# Mutating an antibody against a Helicobacter DUF7768 protein

The target is a DUF7768 domain-containing protein from Helicobacter, possibly just one domain of it.

Target sequence: MEEPKLICYVASPVKNILELENYTPKAWQRVMDMAESGCREVKERGYIPLSPVLLFAKVYCEEKQREEALKDGLALLAKCHCFYEVKSAYKSEGVAKEREVAIDLGLALLN

The binder is an antibody Fv, starting from: VH: QVQLQQPGAELVKPGASVKLSCKASGYTFTSYFMHWVKQRPGRGLEWIGRIYPESGRTAYNEKFKSKATLQVDKPSSTAYMQLSSLTSEDSAVYYCARDGDRPGISFQYWGQGTTLTVSS VL: QAVVTQESALTTSPGETVTLTCRSSTGAITGNHRVNWVQEKPDHLFTGLIGGYSFRVPGVPARFSGSLIGDKAALTITGGQTEDEAIYFCALGYTRHWVFGGGTKLTVL

The site centres on a helix bearing Arg99, Glu100, Ile103, Asp104 and Leu105, and the loop from Gly106 to Leu109. Tyr47, Cys82 and the N-terminal region extend it.

Target residues have no prefix; H: and L: mark the antibody's heavy and light chains, each numbered sequentially. All structures and binding effects here are computed, not observed. Each round mutates the reference, meaning the best design so far.

## Round 1: H:Phe33Gly + H:Arg57Asn + L:Arg96Glu

Predicted affinity falls sharply relative to the starting design. Originally, H:Phe33 rests on Ile103 and Gly106, H:Arg57 lies along Glu100 and Ile103 while pairing with Asp104, and L:Arg96 touches Leu105. The variant cannot be placed reliably. Losing a ring and positive charge near an acidic helix could both contribute.

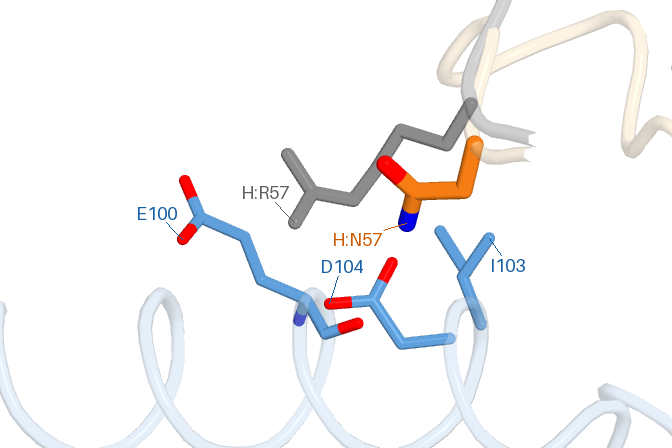
H:Arg57Asn, overlaid on the earlier pose near Glu100, Ile103 and Asp104, with the old side chain gray, the new orange and target residues blue. The close-ups each come from a single predicted structure, whose polar contacts are dashed; the text counts only contacts that most of the models share.

## Round 2: H:Phe33His + L:Asn32Asp + L:Phe55Ile

These mutations greatly tighten modelled binding. In CDR-H1, histidine keeps the Gly106 contact and hydrogen-bonds to the Ile103 backbone, which phenylalanine's ring cannot do. L:Asp32 forms a salt bridge with Lys79, where asparagine had no steady partner. L:Ile55 trades Glu3 for nonpolar Pro4 and Leu6.

Elsewhere, H:Arg57 gains a salt bridge with Glu100, and H:Arg50 loses its hydrogen bond to the Leu105 backbone. No mutation can be credited separately; all three enter the new reference.

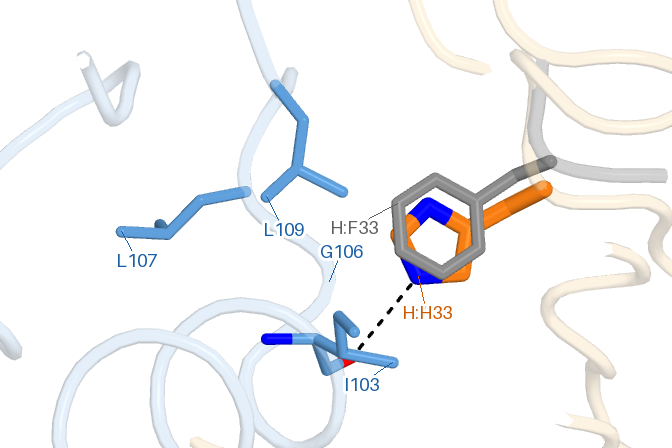
H:Phe33His beside Ile103, Gly106, Leu107 and Leu109.

## Round 3: H:Tyr52Leu + H:Glu54Ser + H:Ser55Asp

We expect this CDR-H2 combination to weaken binding severely. In the reference, H:Tyr52 covers Ile103 and Leu109, H:Glu54 pairs with Arg99, and H:Ser55 grazes Ile103. No dependable complex emerges, plausibly because both an aromatic surface and a charge pair disappear.

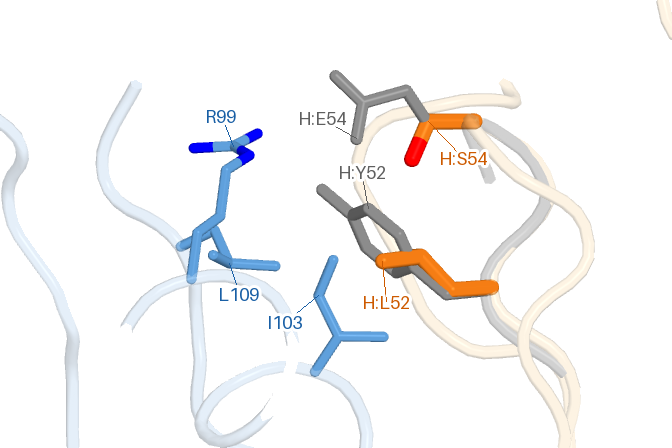
H:Tyr52Leu and H:Glu54Ser, overlaid on the earlier pose near Arg99, Ile103 and Leu109.

## Round 4: H:Arg102Lys + L:Arg34Glu + L:Ile55Val

With these installed, the antibody is predicted to be a far inferior binder. H:Arg102 had paired with Glu3, L:Arg34 had hydrogen-bonded to the Cys80 backbone, and L:Ile55 had met Pro4 and Leu6. The new pose is uncertain. Glutamate is the most drastic substitution, reversing a charge and removing a hydrogen-bond donor, but its effect is not isolated.

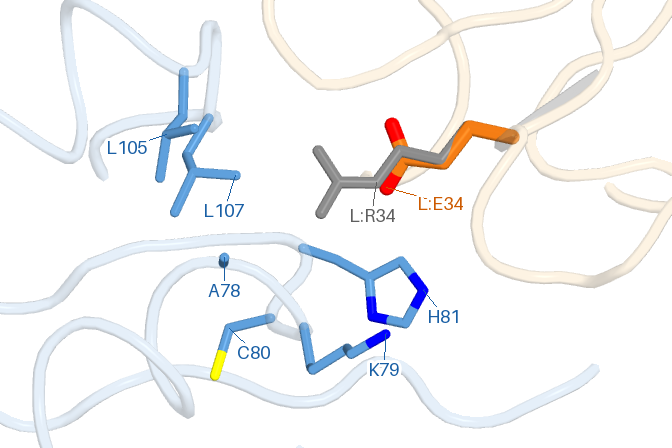
L:Arg34Glu, overlaid on the earlier pose near Lys79, Cys80 and His81.

## Round 5: H:Tyr52Glu

Computed affinity drops steeply, and no trustworthy binding mode remains. This single mutation puts a carboxylate where a ring lay against Ile103 and Leu109. Those hydrocarbon side chains cannot compensate a charge, which probably explains the loss.

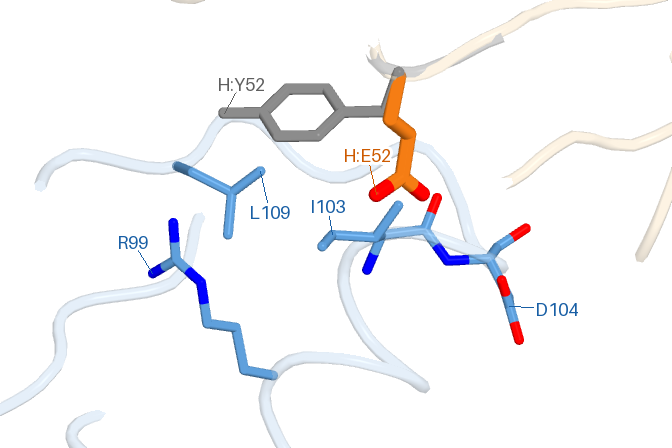
H:Tyr52Glu, overlaid on the earlier pose near Arg99, Ile103, Asp104 and Leu109.

## Round 6: H:Ala59Lys

This mutation greatly loosens predicted binding. Alanine only brushes Asp104, so lysine might seem to offer a salt bridge, yet the model finds no convincing complex. Perhaps a long cation crowds H:Arg50 and H:Arg57, which already engage that aspartate.

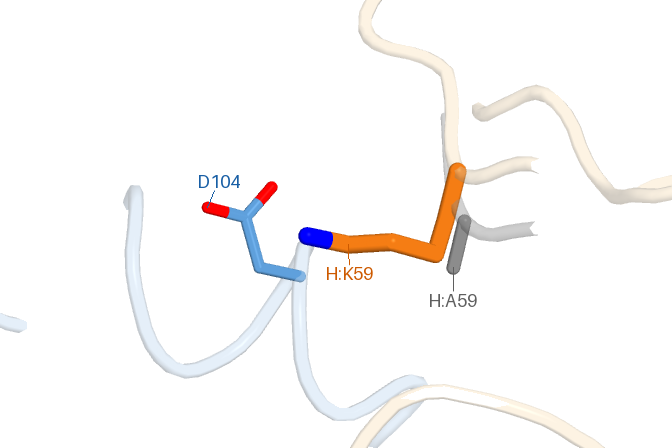
H:Ala59Lys beside Asp104.

## Round 7: H:Arg57Lys + L:Tyr53Phe + L:Ser54Met

The prediction is much weaker binding, without a reliable pose. The two light-chain residues had merely skimmed Pro4, whereas H:Arg57 had bridged Glu100 and Asp104 while lying against Ile103. Lysine keeps the charge but lacks arginine's broad, forked head, making it the likeliest, though unproven, cause.

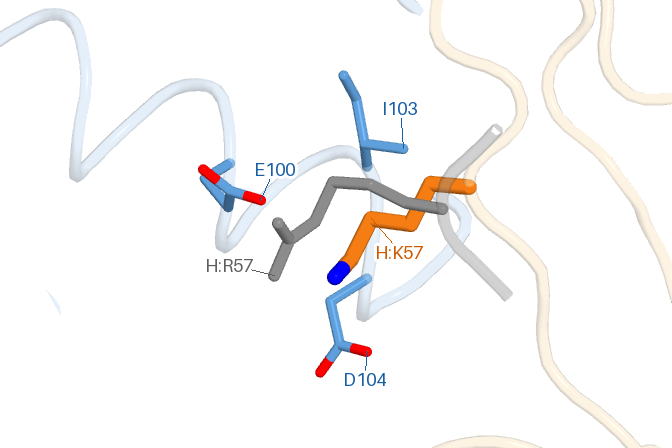
H:Arg57Lys beside Glu100, Ile103 and Asp104.

## Round 8: L:Tyr53Lys + L:Ser54Asn + L:Thr95Ser

This variant should, by the model, be a roughly equivalent binder. L:Lys53 gives up tyrosine's faint contact with Pro4, while L:Asn54 and L:Ser95 retain light touches on Pro4 and Leu105, respectively. L:Arg96 also comes to rest against Asp104. These peripheral positions appear tolerant, and the reference stays unchanged.

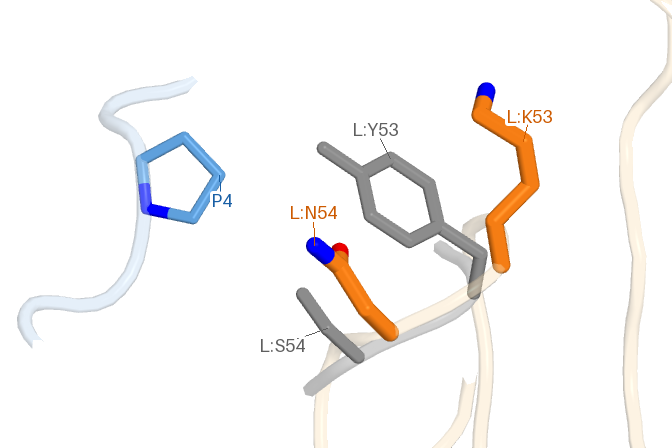
L:Ser54Asn and L:Tyr53Lys near Pro4.

## Round 9: H:Arg50Lys + H:Ser55Glu + H:Arg57Val

Modelled affinity is greatly decreased, and the binding geometry is unresolved. H:Arg50 had hydrogen-bonded to the Asp104 backbone and lain against Gly106. Valine cannot reproduce the salt bridges of H:Arg57, and H:Glu55 adds charge where serine skirted Ile103. Together they probably undo the match to the acidic helix.

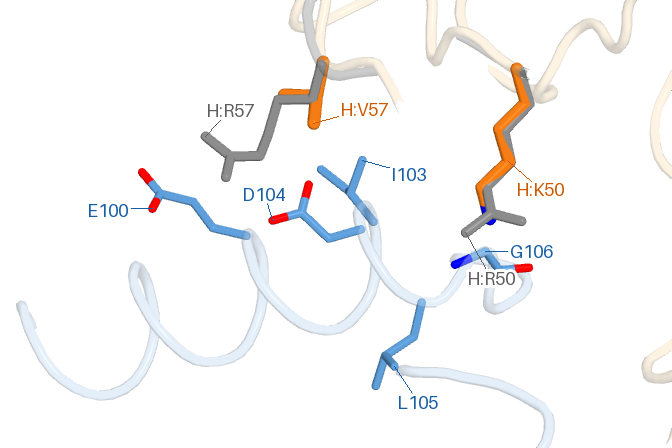
H:Arg50Lys and H:Arg57Val, overlaid on the earlier pose near Glu100, Ile103, Asp104 and Gly106.

## Round 10: H:Arg50Asn + L:Ser54Trp

This pair loosens computed binding substantially. The shorter H:Asn50 loses the Asp104 backbone and Gly106. Tryptophan turns a marginal touch into packing against Pro4 and Leu6, while L:Arg34 gains a hydrogen bond to the Leu105 backbone and L:Arg96 meets Asp104. These additions apparently cannot replace H:Arg50, although the bulky tryptophan may carry its own cost.

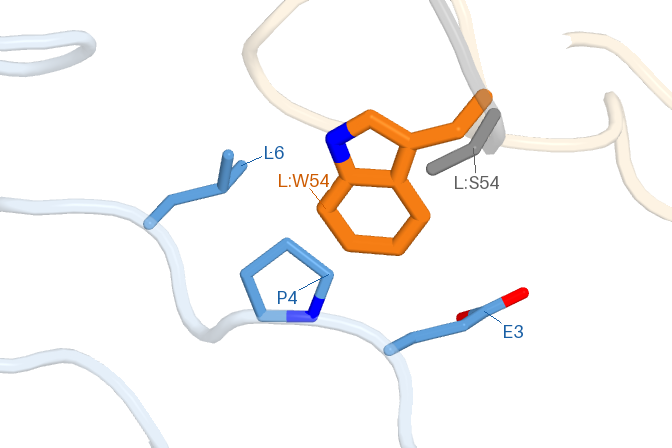
L:Ser54Trp near Glu3, Pro4 and Leu6.

## Round 11: H:Tyr52Arg + H:Ser55Thr + L:Arg34Gln

We expect binding to weaken greatly, and the variant has no credible pose. Arginine brings charge to the Ile103 and Leu109 patch, threonine adds bulk beside Ile103, and glutamine shortens the residue that reached the Cys80 backbone. The result fits round 5, where charge at H:52 also fares poorly.

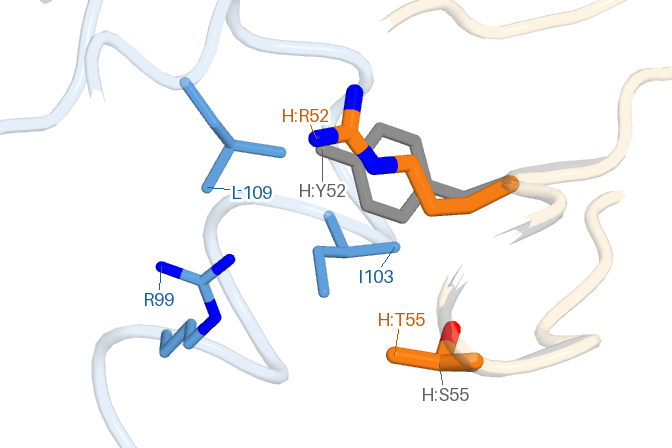
H:Tyr52Arg and H:Ser55Thr, overlaid on the earlier pose near Arg99, Ile103 and Leu109.

## Round 12: H:Tyr52Phe + L:Arg34Leu

With this pair, the antibody is a predicted inferior binder, though less drastically so. Phenylalanine preserves the contacts with Ile103 and Leu109. L:Leu34 leans on His81 instead of hydrogen-bonding to Cys80, and H:Arg57 loses its salt bridge with Glu100. The missing tyrosine hydroxyl, the missing arginine, or both could be responsible.

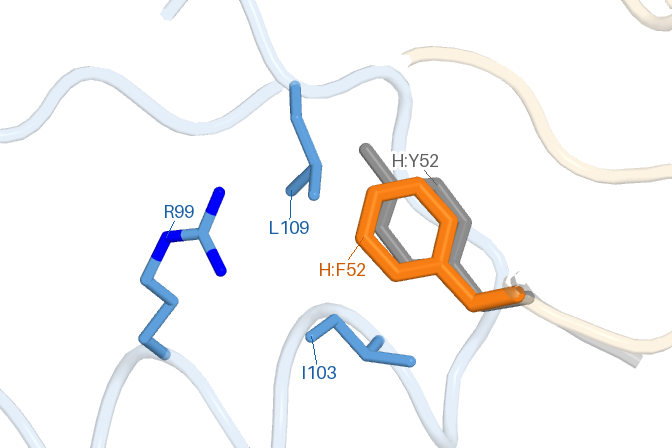
H:Tyr52Phe beside Arg99, Ile103 and Leu109.

## Round 13: L:Arg34His

Predicted affinity decreases. Like leucine, histidine settles against His81 and forfeits the bond to the Cys80 backbone. H:Arg50 regains its hydrogen bond to Leu105, without rescuing the result. This isolated mutation suggests that arginine's reach or charge matters at L:34.

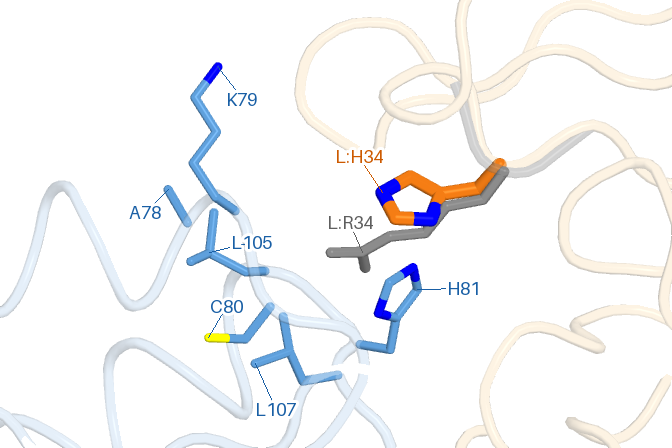
L:Arg34His near Lys79, Cys80 and His81.

## Round 14: H:Gly104Leu

This CDR-H3 mutation tightens modelled binding. Glycine scarcely reaches Leu6, whereas leucine fits against both Leu6 and His81. It probably fills vacant space and buries nonpolar surface. The variant becomes the reference.

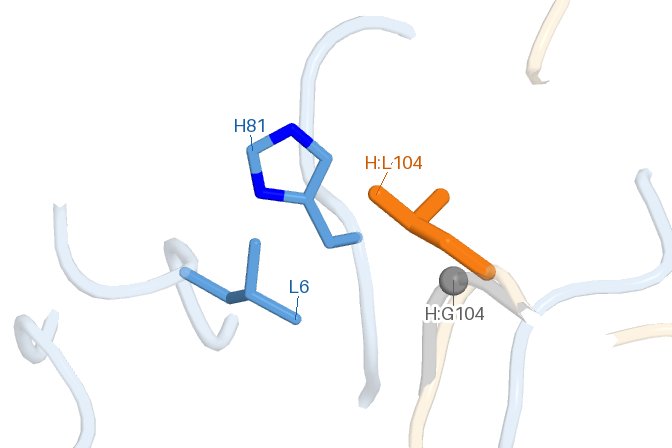
H:Gly104Leu beside Leu6 and His81.

## Round 15: H:Asp99Ser + L:Gly31Ala

The prediction is that these mutations strengthen binding. H:Asp99 had grazed Gly106; serine has no steady partner, and neither glycine nor alanine has one at L:31. Contacts therefore do not explain the gain, which might reflect removing a poorly compensated charge or stiffening a loop. Both mutations are carried into the reference.

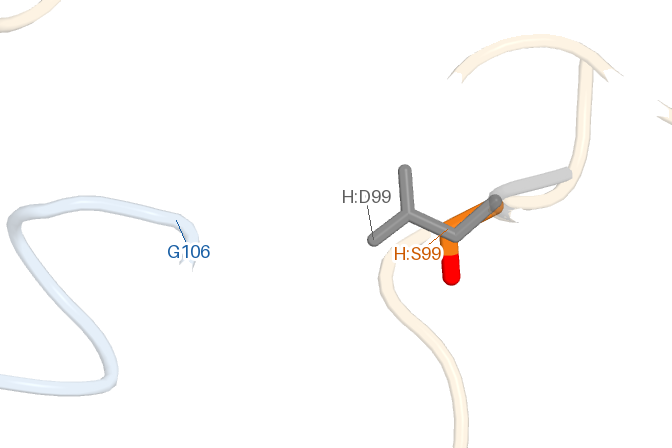
H:Asp99Ser near Gly106.

## Round 16: H:Tyr52Leu

With leucine installed, the antibody is expected to be a much poorer binder, and its placement is unreliable. This isolates one mutation from round 3. Hydrophobicity alone seems insufficient: a branched side chain probably cannot span Ile103 and Leu109 as a flat ring does.

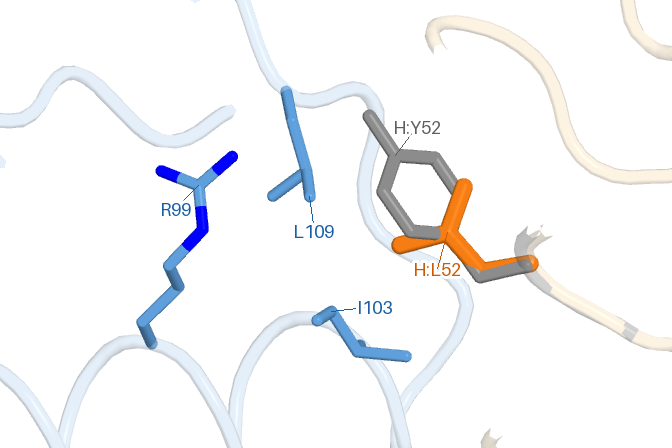
H:Tyr52Leu, overlaid on the earlier pose near Arg99, Ile103 and Leu109.

## Round 17: H:His33Arg + H:Tyr52Phe + H:Leu104Pro

Computed affinity falls far below the reference, with no well-supported complex. In the current reference, H:His33 lies against Ile103 and Gly106 and hydrogen-bonds to the Leu107 backbone. Arginine may be too long there, and proline may distort CDR-H3 while sacrificing leucine's contacts with Leu6 and His81. Phenylalanine keeps its contacts in round 12, so suspicion leans toward the other two.

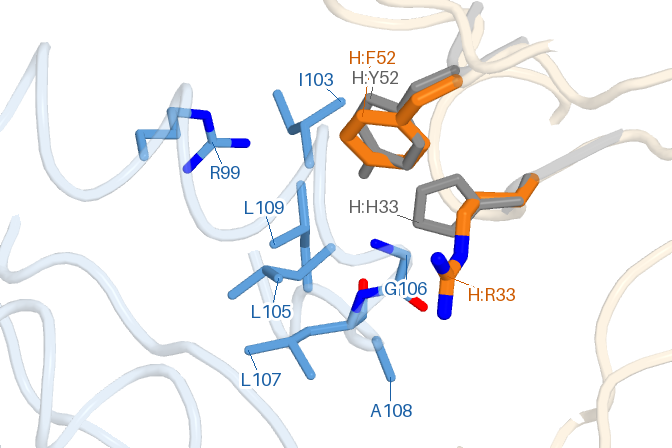
H:His33Arg and H:Tyr52Phe, overlaid on the earlier pose near Ile103, Gly106, Leu107 and Leu109.

## Round 18: L:Arg56Leu

This mutation roughly preserves predicted binding. Arginine has no stable target contact, and leucine only skims Glu3, consistent with a peripheral position. L:Arg96 gains a salt bridge with Asp104 without a clear net benefit, so the reference stands.

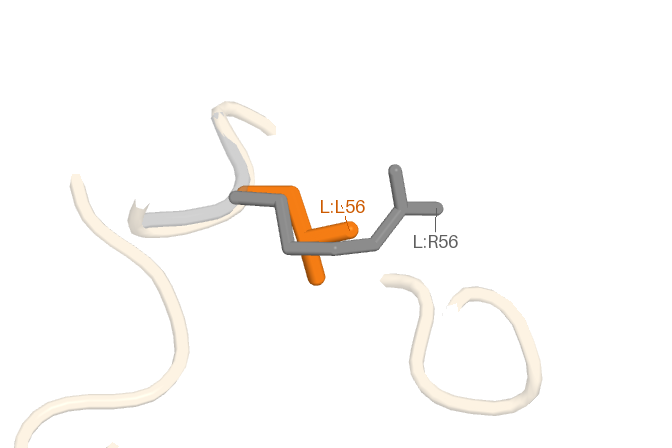
L:Arg56Leu, with no target residue close enough to draw.

## The resulting design

The best design comes from round 15 and carries H:Phe33His + H:Asp99Ser + H:Gly104Leu + L:Gly31Ala + L:Asn32Asp + L:Phe55Ile. It is predicted to bind far better than the start, with a confidently modelled interface.

Final sequence: VH: QVQLQQPGAELVKPGASVKLSCKASGYTFTSYHMHWVKQRPGRGLEWIGRIYPESGRTAYNEKFKSKATLQVDKPSSTAYMQLSSLTSEDSAVYYCARSGDRPLISFQYWGQGTTLTVSS VL: QAVVTQESALTTSPGETVTLTCRSSTGAITADHRVNWVQEKPDHLFTGLIGGYSIRVPGVPARFSGSLIGDKAALTITGGQTEDEAIYFCALGYTRHWVFGGGTKLTVL

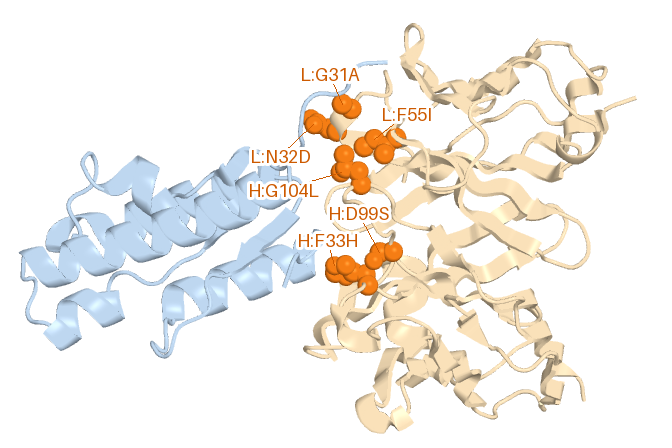
The final complex, with the target pale blue, the binder pale orange and side chains that differ from the start as orange spheres.

## What this target wants

The predictions favor an interface carried mainly by the heavy chain. H:52 needs an aromatic ring, preferably tyrosine, across Ile103 and Leu109. Histidine at H:33 combines packing with a backbone hydrogen bond. H:Arg50 reaches the Asp104 backbone, H:Arg57 pairs with Glu100 and Asp104, and H:Glu54 complements Arg99, although these four positions change only in combinations.

In CDR-H3, the predictions favor leucine at H:104 against Leu6 and His81, beside the untested H:Pro103, which contacts Leu6, Tyr47, Cys82 and Ala108. In the light chain they favor keeping L:Arg34. L:Asp32, L:Ile55, H:Ser99 and L:Ala31 are supported only as members of their groups.

The modelled results argue against leucine or charge at H:52, lysine at H:59, and assuming that lysine can stand in for an interface arginine. They also warn against adding peripheral contacts at the expense of central ones.